Designing a minibinder against a TetR family transcriptional regulator

How can a small protein hold on to a surface where hydrocarbon, hydroxyl groups and charges lie side by side? That was the problem posed by this site on a TetR family transcriptional regulator. A proline, a tyrosine, a leucine and a few alanines offered nonpolar area to cover, but among them sat arginines and other polar groups, which give up their water at a cost unless they find new partners.

The target had this sequence: METSTRRDRQRAATVAEIKAAARGLLVEGGAAAVGLRAVARELGLTAPALYRYFASHDDLIAAVVADLYDELTAYLVAVRDTGADLGEQLFLVAGGLRTWALDHPAEFGLLFGAPVPNPHADDHDLTPSHQAAMRFGAVFKDLVAQVYRQQPFASPPEEELGAELVQQLRRKSDVFDEMPPGAVYLALTYWTRLYGLICMEVFGQLHWALEDAGAYFDAQLREIGTALGLDCPPDCPPA

The starting design, a minibinder of 80 residues, had this one: SGGENIPEEEIEELAKEMKKLTGMEDMPQLVIVLWLKRIAKEMGMSEEELKDFVKNSDKYFEKYEKELEKLWKEALKEAQ

This is the structural model for those sequences.
């Protein structure tokens, strides 16, 4: 019993060291630098020794991805919880995502810069990395649903969206706590707008237009807040 | 010589040596045996090359990481 508990603690500590080494290589050299041999070298282990802990490189990467999603989620929850009302909470979470992404560009690239498997089937036996991604997404989803319940914002009627799109959005309205398809459409619209802006900023693709995207991000956030019926903070300071 | 059957006893001894040299003593012997058998068969290693792999595995991971990993996953599945 006691020997088993000590072995469990040592294993967990080694797993954490392996994941930390992989993250360090990611930060220094990008996803291509994260190889099994490189990770082992950082820890003074042989490459085969890592198989005691991870069956494959992909399993190691998935574990790092899961940890990063949970780290990001915890950060966003902490920032959200400083907000006095739902509007402020939404603005803080959106700004928090940008802040985290700018502070962790390599990690952001790992989470958001590669294709993710699309689980079309109602498959709830999802991998730990996918489950962590869902917890991350729930921070935004639950906030937008609460905003809508408290103060329904104007949204396009179903007739304007087309039957195929409505059918898809209707499946997602259960996920968004029974928001109608037009409201789900707007939630998706604003997510894609903010997410795309953050991606372009992190990947250095706005330099042709902006020296610092902060003021532009704030302006976009005010437009979104107005569309959702939220009070924007007065006098948003420039960067 | 490349491609001939390697005696089971030799694979067993190489698996023991591999576990010791690479810090895998906690891994089931069967998993390592199955892995070495798959490496010899599918990568076309002679007994001498397999011995070299066991003693110098990092060199082989530099060149064949994906192949070695694939065979590892297959060995794990087979051992279950």
């Amino acid at each position: 019993m006691e020997t088993s508990t000590r072995r469990d603690r040592q294993r967990a500590a080694t797993v954490a060291e392996i994941k930390a080494a992989a993250r360090g290589l990611l930060v220094e050299g990008g996803a291509a630098a994260v190889g099994l041999r490189a990770v082992a070298r950082e820890l003074g282990l042989t490459a085969p020794a890592l198989y005691r802990y991870f069956a494959s490189h992909d399993d190691l990467i998935a574990a790092v991805v899961a940890d990063l999603y949970d780290e990001l989620t915890a950060y966003l929850v902490a920032v959200r919880d400083t907000g006095a009302d739902l509007g402020e909470q939404l603005f803080l979470v959106a700004g928090g995502l940008r802040t985290w992404a700018l502070d962790h560009p390599a990690e952001f690239g790992l989470l958001f810069g590669a294709p993710v498997p699309n689980p079309h089937a109602d498959d709830h036996d999802l991998t730990p990395s996918h489950q962590a991604a869902m917890r991350f997404g729930a921070v935004f989803k639950d906030l937008v649903a609460q905003v809508y319940r408290q103060q329904p914002f104007a949204s396009p009627p179903e007739e304007e969206l087309g039957a195929e799109l409505v059918q898809q959005l209707r499946r997602k309205s259960d996920v968004f706590d029974e928001m109608p398809p037009g409201a789900v459409y707007l939630a998706l619209t604003y997510w894609t707008r903010l997410y795309g802006l953050i991606c372009m900023e992190v990947f250095g693709q706005l330099h042709w237009a902006l020296e610092d995207a902060g003021a532009y991000f704030d302006a976009q956030l005010r437009e979104i807040g107005t569309a959702l019926g939220l009070d924007c903070p007065p006098d948003c300071p420039p960067a | 010589s490349g491609g001939e059957n390697i005696p089971e006893e030799e694979i067993e001894e190489l698996a023991k040596e591999m576990k010791k040299l690479t810090g895998m003593e906690d891994m089931p012997q069967l998993v390592i045996v199955l892995w070495l058998k798959r490496i010899a068969k599918e990568m076309g290693m002679s007994e001498e090359e397999l011995k070299d792999f066991v003693k110098n595995s990092d060199k082989y991971f530099e060149k064949y990481e994906k192949e070695l990993e694939k065979l590892w996953k297959e060995a794990l599945k087979e051992a279950q």

All structures and binding outcomes described here came from a model's predictions, and none was measured.

In the starting complex, the binder's first helix met target Pro48, the loop after it gathered around target Arg52, and the second helix touched target Tyr51. The fourth helix ran across the site, reaching target residues from Leu36 to His57. A script made each variant by substitution in the best design so far, called the reference, a role first held by the starting design.

With p.Trp35Asn, computed binding went down. In the reference, this tryptophan of the binder's second helix had rested against target Tyr51, and without it the binder could not be placed reliably. Asparagine is much smaller and more polar, so it probably could not replace the broad face of the indole ring.

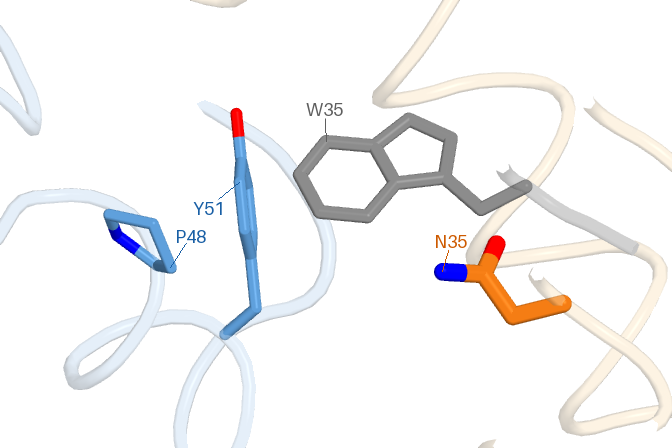
The p.Trp35Asn site near target Pro48 and Tyr51, with the old side chain in gray, the new one in orange and target residues in blue. These views use one predicted model apiece and draw its polar contacts as dashes; some don't hold up in repeat predictions, and the text doesn't count them.

The substitution p.Glu69Tyr lowered computed binding. The glutamate, on the fourth helix, had lain against target Ser56 and His57 and made a hydrogen bond to the His57 backbone. The variant gave no trustworthy structure, but a bulky, rigid ring may have been a poor fit so close to the target's main chain.

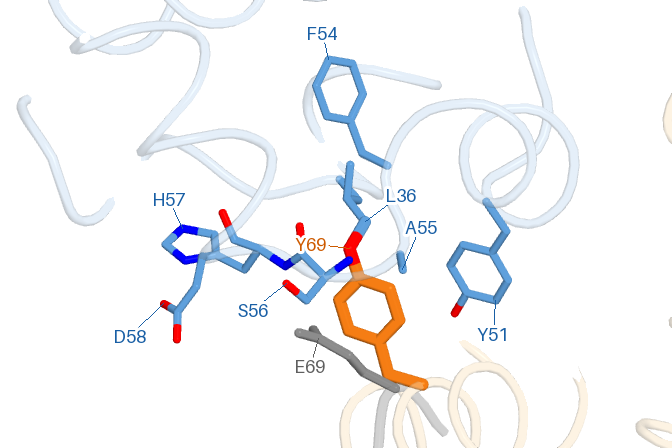
The p.Glu69Tyr site, with target Tyr51, Ser56 and His57.

The pair p.Thr22Val + p.Gln29Asn left computed binding about level, and the reference stood. Valine has nearly the shape of threonine, and from the first helix it touched target Pro48 as threonine had, suggesting that the hydroxyl had contributed little. Binder position 29, in the second helix, made no lasting contact with the target in either form.

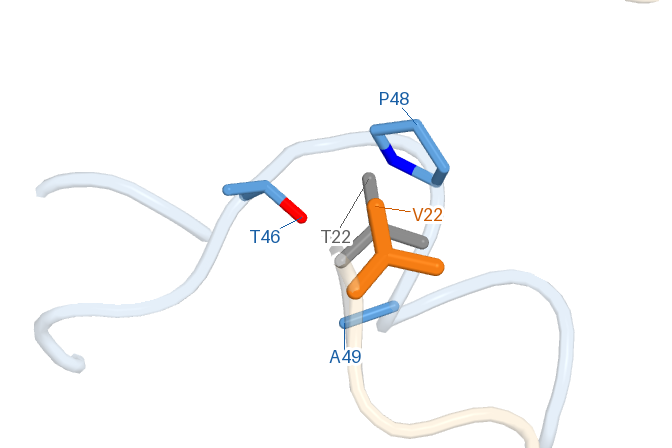
The p.Thr22Val site, with target Thr46, Pro48 and Ala49.

After p.Asp26Ala + p.Phe61Leu, computed binding fell sharply. The binder's loop aspartate had formed a salt bridge with target Arg52, while its fourth-helix phenylalanine had covered target Ala47, Pro48 and Tyr51. A charge and an aromatic ring disappeared together, and no dependable complex emerged, so the loss could not be assigned to either one.

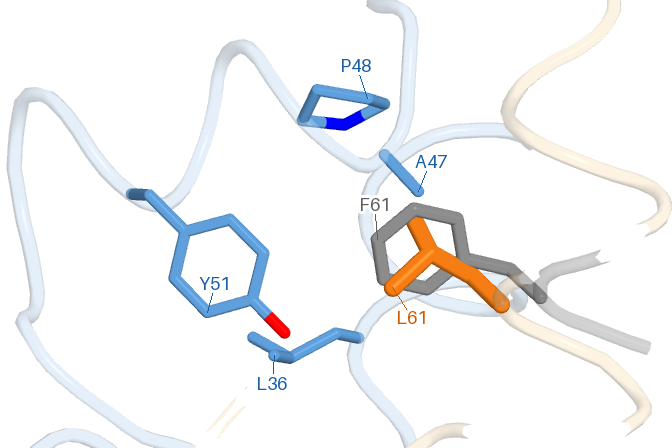
The p.Phe61Leu site among target Leu36, Ala47, Pro48 and Tyr51.

For p.Ser57Trp, computed binding hardly moved. The large ring on the fourth helix kept serine's contact with target Pro48 and added target Thr46, while binder Lys73 reached target Ala55. In exchange, binder Met18 left Pro48, and binder Asp58 and Phe61 lost their respective hydrogen bond and packing with target Ala47. Gains and losses apparently cancelled, and the substitution was not kept.

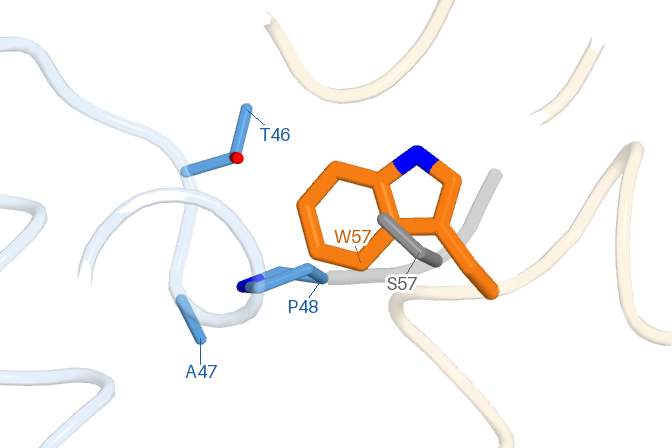
The p.Ser57Trp site beside target Thr46, Ala47 and Pro48.

With p.Thr22His, computed binding went up. Threonine had touched only target Pro48, whereas histidine kept that contact and also leaned on target Thr46, making a hydrogen bond to it. An imidazole offers a flat face for packing and nitrogens for polar partners, a combination that plausibly suited a proline lying near a threonine. This variant became the reference.

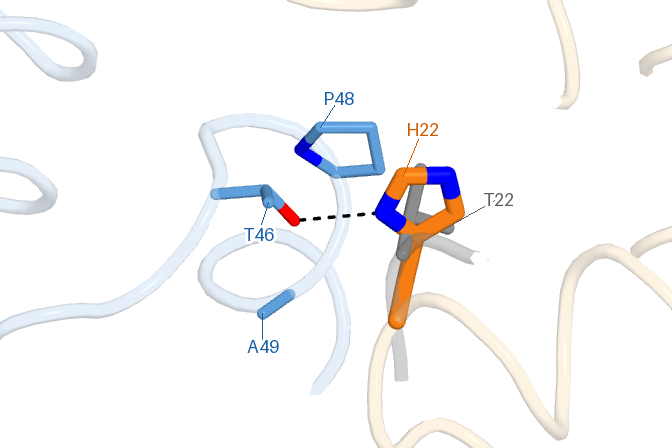
The p.Thr22His site, with target Thr46, Pro48 and Ala49.

At the same position, p.His22Phe sent computed binding steeply down. Phenylalanine kept a flat ring but had no side-chain atom able to continue the hydrogen bond with target Thr46, and the binder's placement became uncertain. Since threonine and valine had managed without that bond, the likelier trouble was a large ring with no polar interaction to offset its bulk.

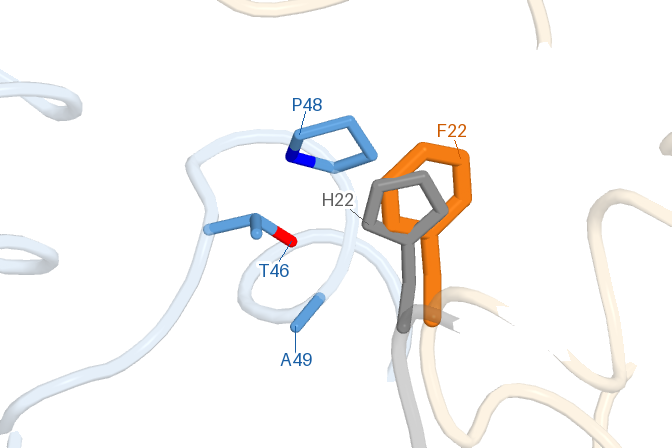
The p.His22Phe site, with target Thr46, Pro48 and Ala49.

Combining p.Ser57Leu + p.Glu62Asp brought a large drop in computed binding. On the reference's fourth helix, the serine had met target Pro48 and the glutamate had lain along target Arg37. Leucine added branched bulk, and aspartate held the same charge on a shorter arm. Either might have upset the fit, and there was no reliable structure to distinguish them.

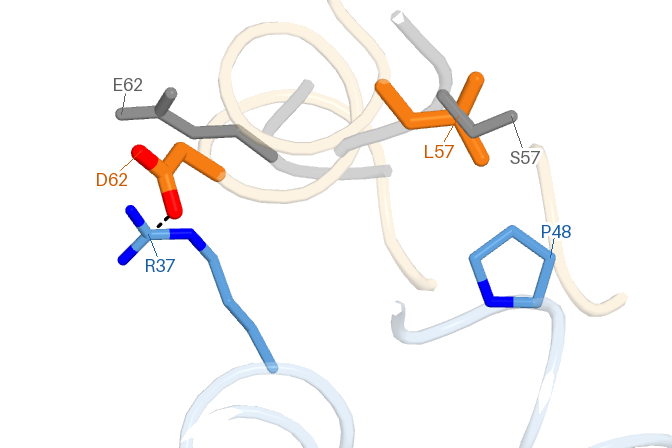
The p.Ser57Leu + p.Glu62Asp sites, with target Arg37 and Pro48.

Under p.Phe61Val + p.Leu68Asp, computed binding went far down. The phenylalanine had spanned target Arg37, Ala47, Pro48 and Tyr51, while the leucine, two turns along the same helix, had only grazed Tyr51. The prediction did not settle on a bound arrangement. Lost ring packing, a new charge in a nonpolar spot, or both could have been responsible.

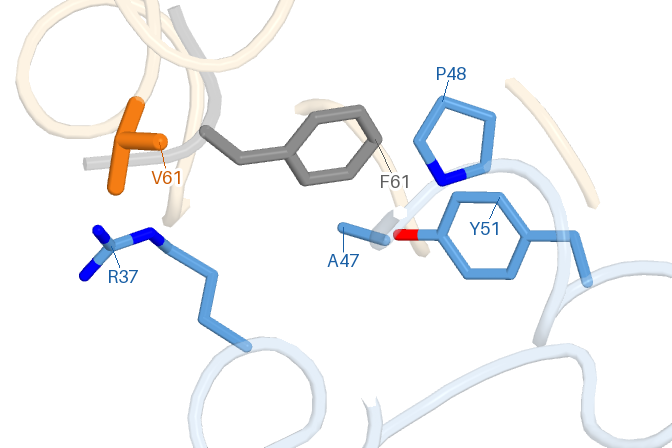
The p.Phe61Val site, laid onto the earlier design's pose, with target Arg37, Ala47, Pro48 and Tyr51.

The substitution p.Met24Tyr cut computed binding heavily. From the binder's loop, methionine had touched both target Pro48 and Arg52. A flexible chain can bend to fit two such neighbours in a way that a stiff phenol ring perhaps could not, although the variant's structure was too uncertain to show this.

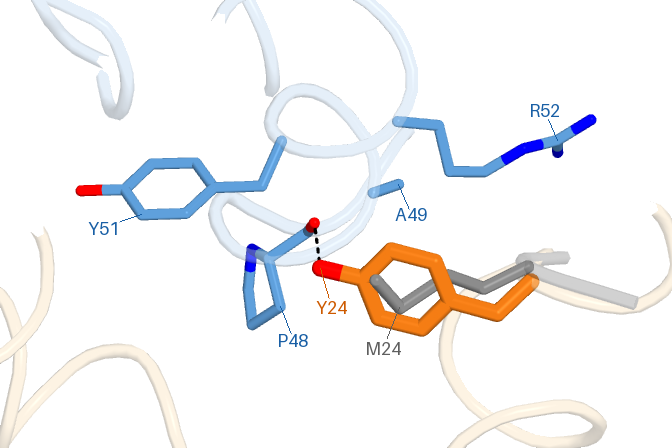
The p.Met24Tyr site near target Pro48, Ala49, Tyr51 and Arg52.

When p.Glu69Ile was tried, computed binding plunged. The glutamate had contacted target Ser56 and bonded to the backbone of target His57, and no convincing complex was found without it. Isoleucine is branched and wholly nonpolar, so it may have crowded this polar patch while offering no hydrogen bond in return.

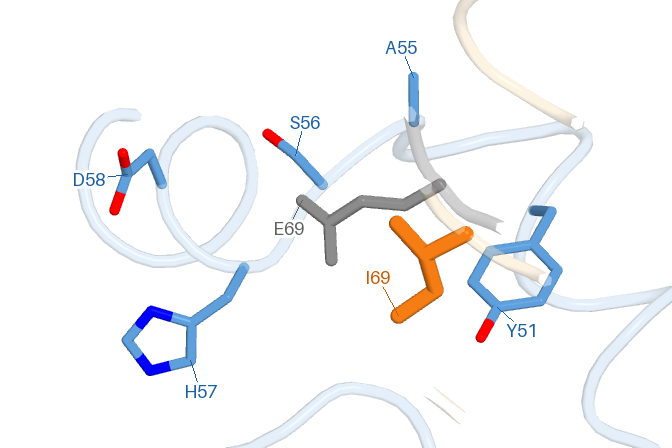
The p.Glu69Ile site, with target Tyr51, Ser56 and His57.

At that position again, p.Glu69Ser raised computed binding. Serine gave up the bond to target His57 but stayed against target Ser56, and it now packed with target Tyr51, hydrogen bonding to it through both side chain and backbone. Elsewhere, binder Glu65 gained packing and a backbone hydrogen bond at target Leu36, and binder Lys73 formed a salt bridge with target Asp59. A small polar residue seemingly let the fourth helix settle more favorably. The new reference carried both His22 and Ser69.

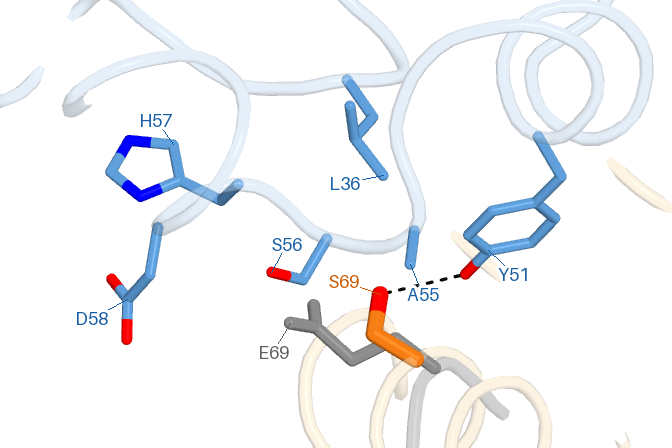
The p.Glu69Ser site, with target Leu36, Tyr51, Ser56 and His57.

The pair p.Glu65Trp + p.Ser69Val drove computed binding far down. Binder Glu65 had been bonded to the backbone of target Leu36, and binder Ser69 to target Tyr51. The variant, which could not be positioned with any certainty, lacked both the carboxylate and the hydroxyl. Losing these polar links was a plausible cause, though their shares remained unknown.

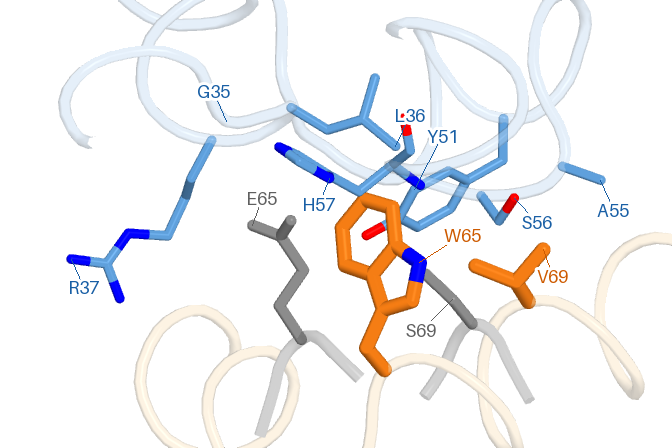
The p.Glu65Trp + p.Ser69Val sites, with target Leu36, Tyr51, Ser56 and His57.

With p.His22Trp + p.Ser69Gln, there was a steep fall in computed binding. The histidine had bonded to target Thr46 and the serine to target Tyr51. Both replacements can form hydrogen bonds, but both are larger, so size and geometry may have mattered as much as polarity. No credible complex was available to single out either substitution.

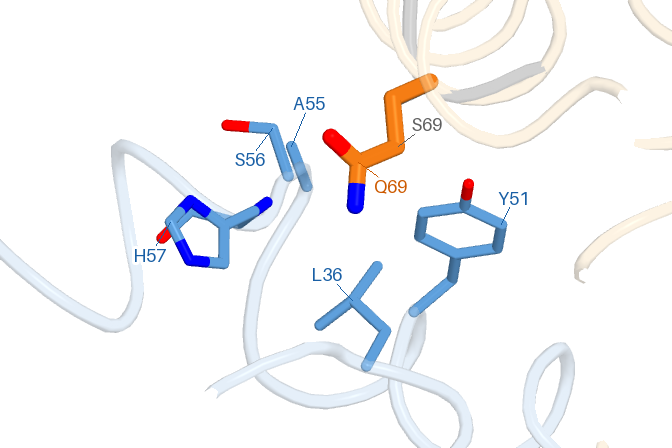
The p.Ser69Gln site, laid onto the earlier design's pose, with target Tyr51, Ser56 and His57.

After p.Lys59Glu + p.Phe61Val, computed binding rose. Valine kept the ring's contacts with target Ala47, Pro48 and Tyr51 and added target Leu36. Nearby on the fourth helix, the lysine had made no steady contact, while the new glutamate just brushed target Arg37, whose positive charge may have favored an acidic neighbour. Binder Glu65 moved its hydrogen bond from the backbone of target Leu36 to that of target His57 and packed there too, and binder Ser69 kept only its side-chain bond among its links to Tyr51.

Both substitutions entered the reference, and neither could be credited alone. The same valine had been part of a large loss alongside p.Leu68Asp, which cast suspicion on that aspartate, although binder positions 59 and 69 also differed between the two variants.

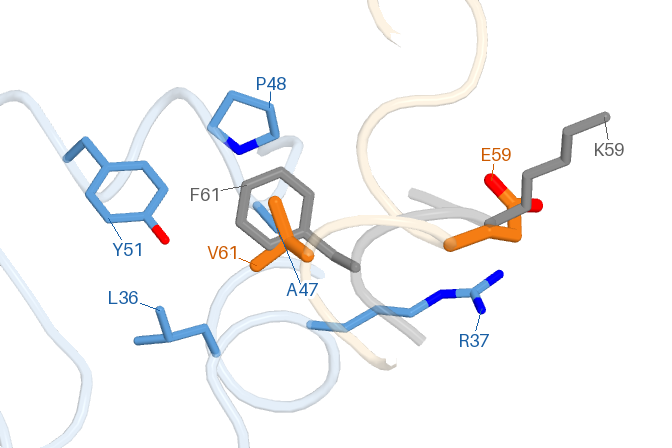
The p.Lys59Glu + p.Phe61Val sites, with target Leu36, Arg37, Ala47, Pro48 and Tyr51.

Taken alone, p.Ser57Leu pushed computed binding sharply down. The serine had sat against target Pro48, and with leucine the binder found no well-defined position. Size alone was an unlikely reason, because the larger tryptophan had been tolerated here in the starting design. The contacts did not explain this result.

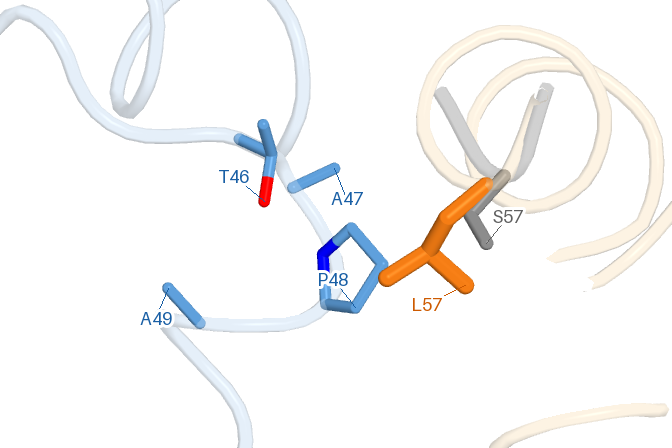
The p.Ser57Leu site, laid onto the earlier design's pose, with target Thr46, Ala47, Pro48 and Ala49.

For p.Glu65Pro, computed binding dropped a long way. The glutamate had touched target Leu36 and His57 and bonded to the His57 backbone, whereas proline merely skimmed target Tyr51. Binder Val61 also lost contact with target Pro48. Proline lacks the amide hydrogen that a helix relies on, so it may have distorted the fourth helix as well as removing a polar anchor.

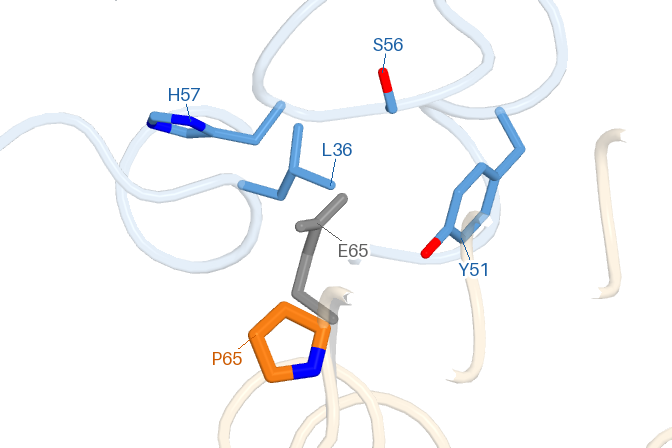
The p.Glu65Pro site, with target Leu36, Tyr51, Ser56 and His57.

The substitution p.Trp72Ile greatly reduced computed binding. From the fourth helix, isoleucine still touched target Tyr51 and Ala55, just as tryptophan had, so the identity of the partners did not account for the loss. Possibly the wide indole covered them more fully than a compact aliphatic group could.

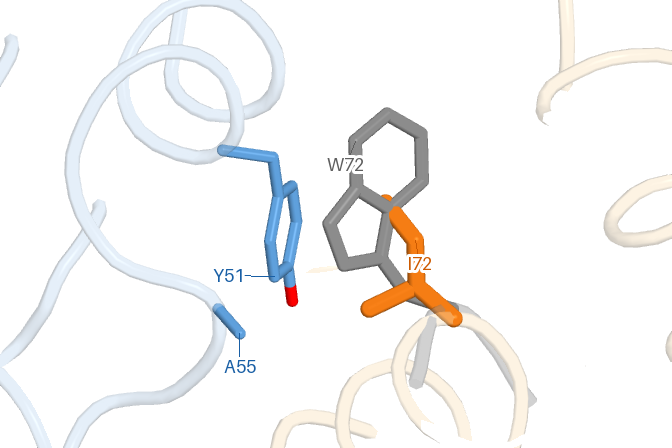
The p.Trp72Ile site beside target Tyr51 and Ala55.

The best design overall therefore carried p.Thr22His + p.Lys59Glu + p.Phe61Val + p.Glu69Ser. Its computed binding stood far above that of the starting design, and its interface was predicted with confidence.

Its sequence was: SGGENIPEEEIEELAKEMKKLHGMEDMPQLVIVLWLKRIAKEMGMSEEELKDFVKNSDEYVEKYEKELSKLWKEALKEAQ

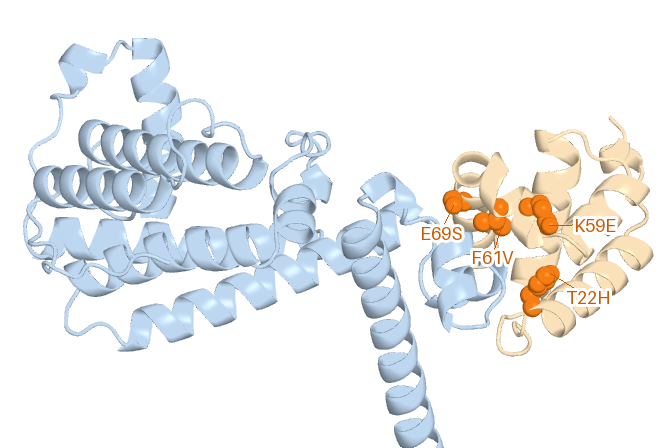
The whole final complex, with the target in pale blue, the binder in pale orange and the side chains that differ from the start as orange spheres.

So what did this target want from a binder? The predictions favored nonpolar cover over target Pro48 and Tyr51, supplied by a flexible methionine at binder position 24, broad tryptophans at 35 and 72, and a hydrophobic residue at 61, where valine did well in company with glutamate at 59. Around that core they favored polar side chains of particular reach: histidine at 22 for target Thr46, a small serine at 69 for target Tyr51, and glutamate at 65 for the target's backbone. Binder Asp26, Glu62 and Lys73 paired with target Arg52, Arg37 and Asp59, respectively, though none of those salt bridges was tested alone.

The predictions disfavored shrinking either tryptophan, placing phenylalanine at 22 or tyrosine at 24, putting tyrosine or isoleucine at 69, and introducing leucine at 57 or proline at 65. Added bulk was no general route to better computed binding, which went up where a side chain's size and polarity appeared to match the target groups beside it.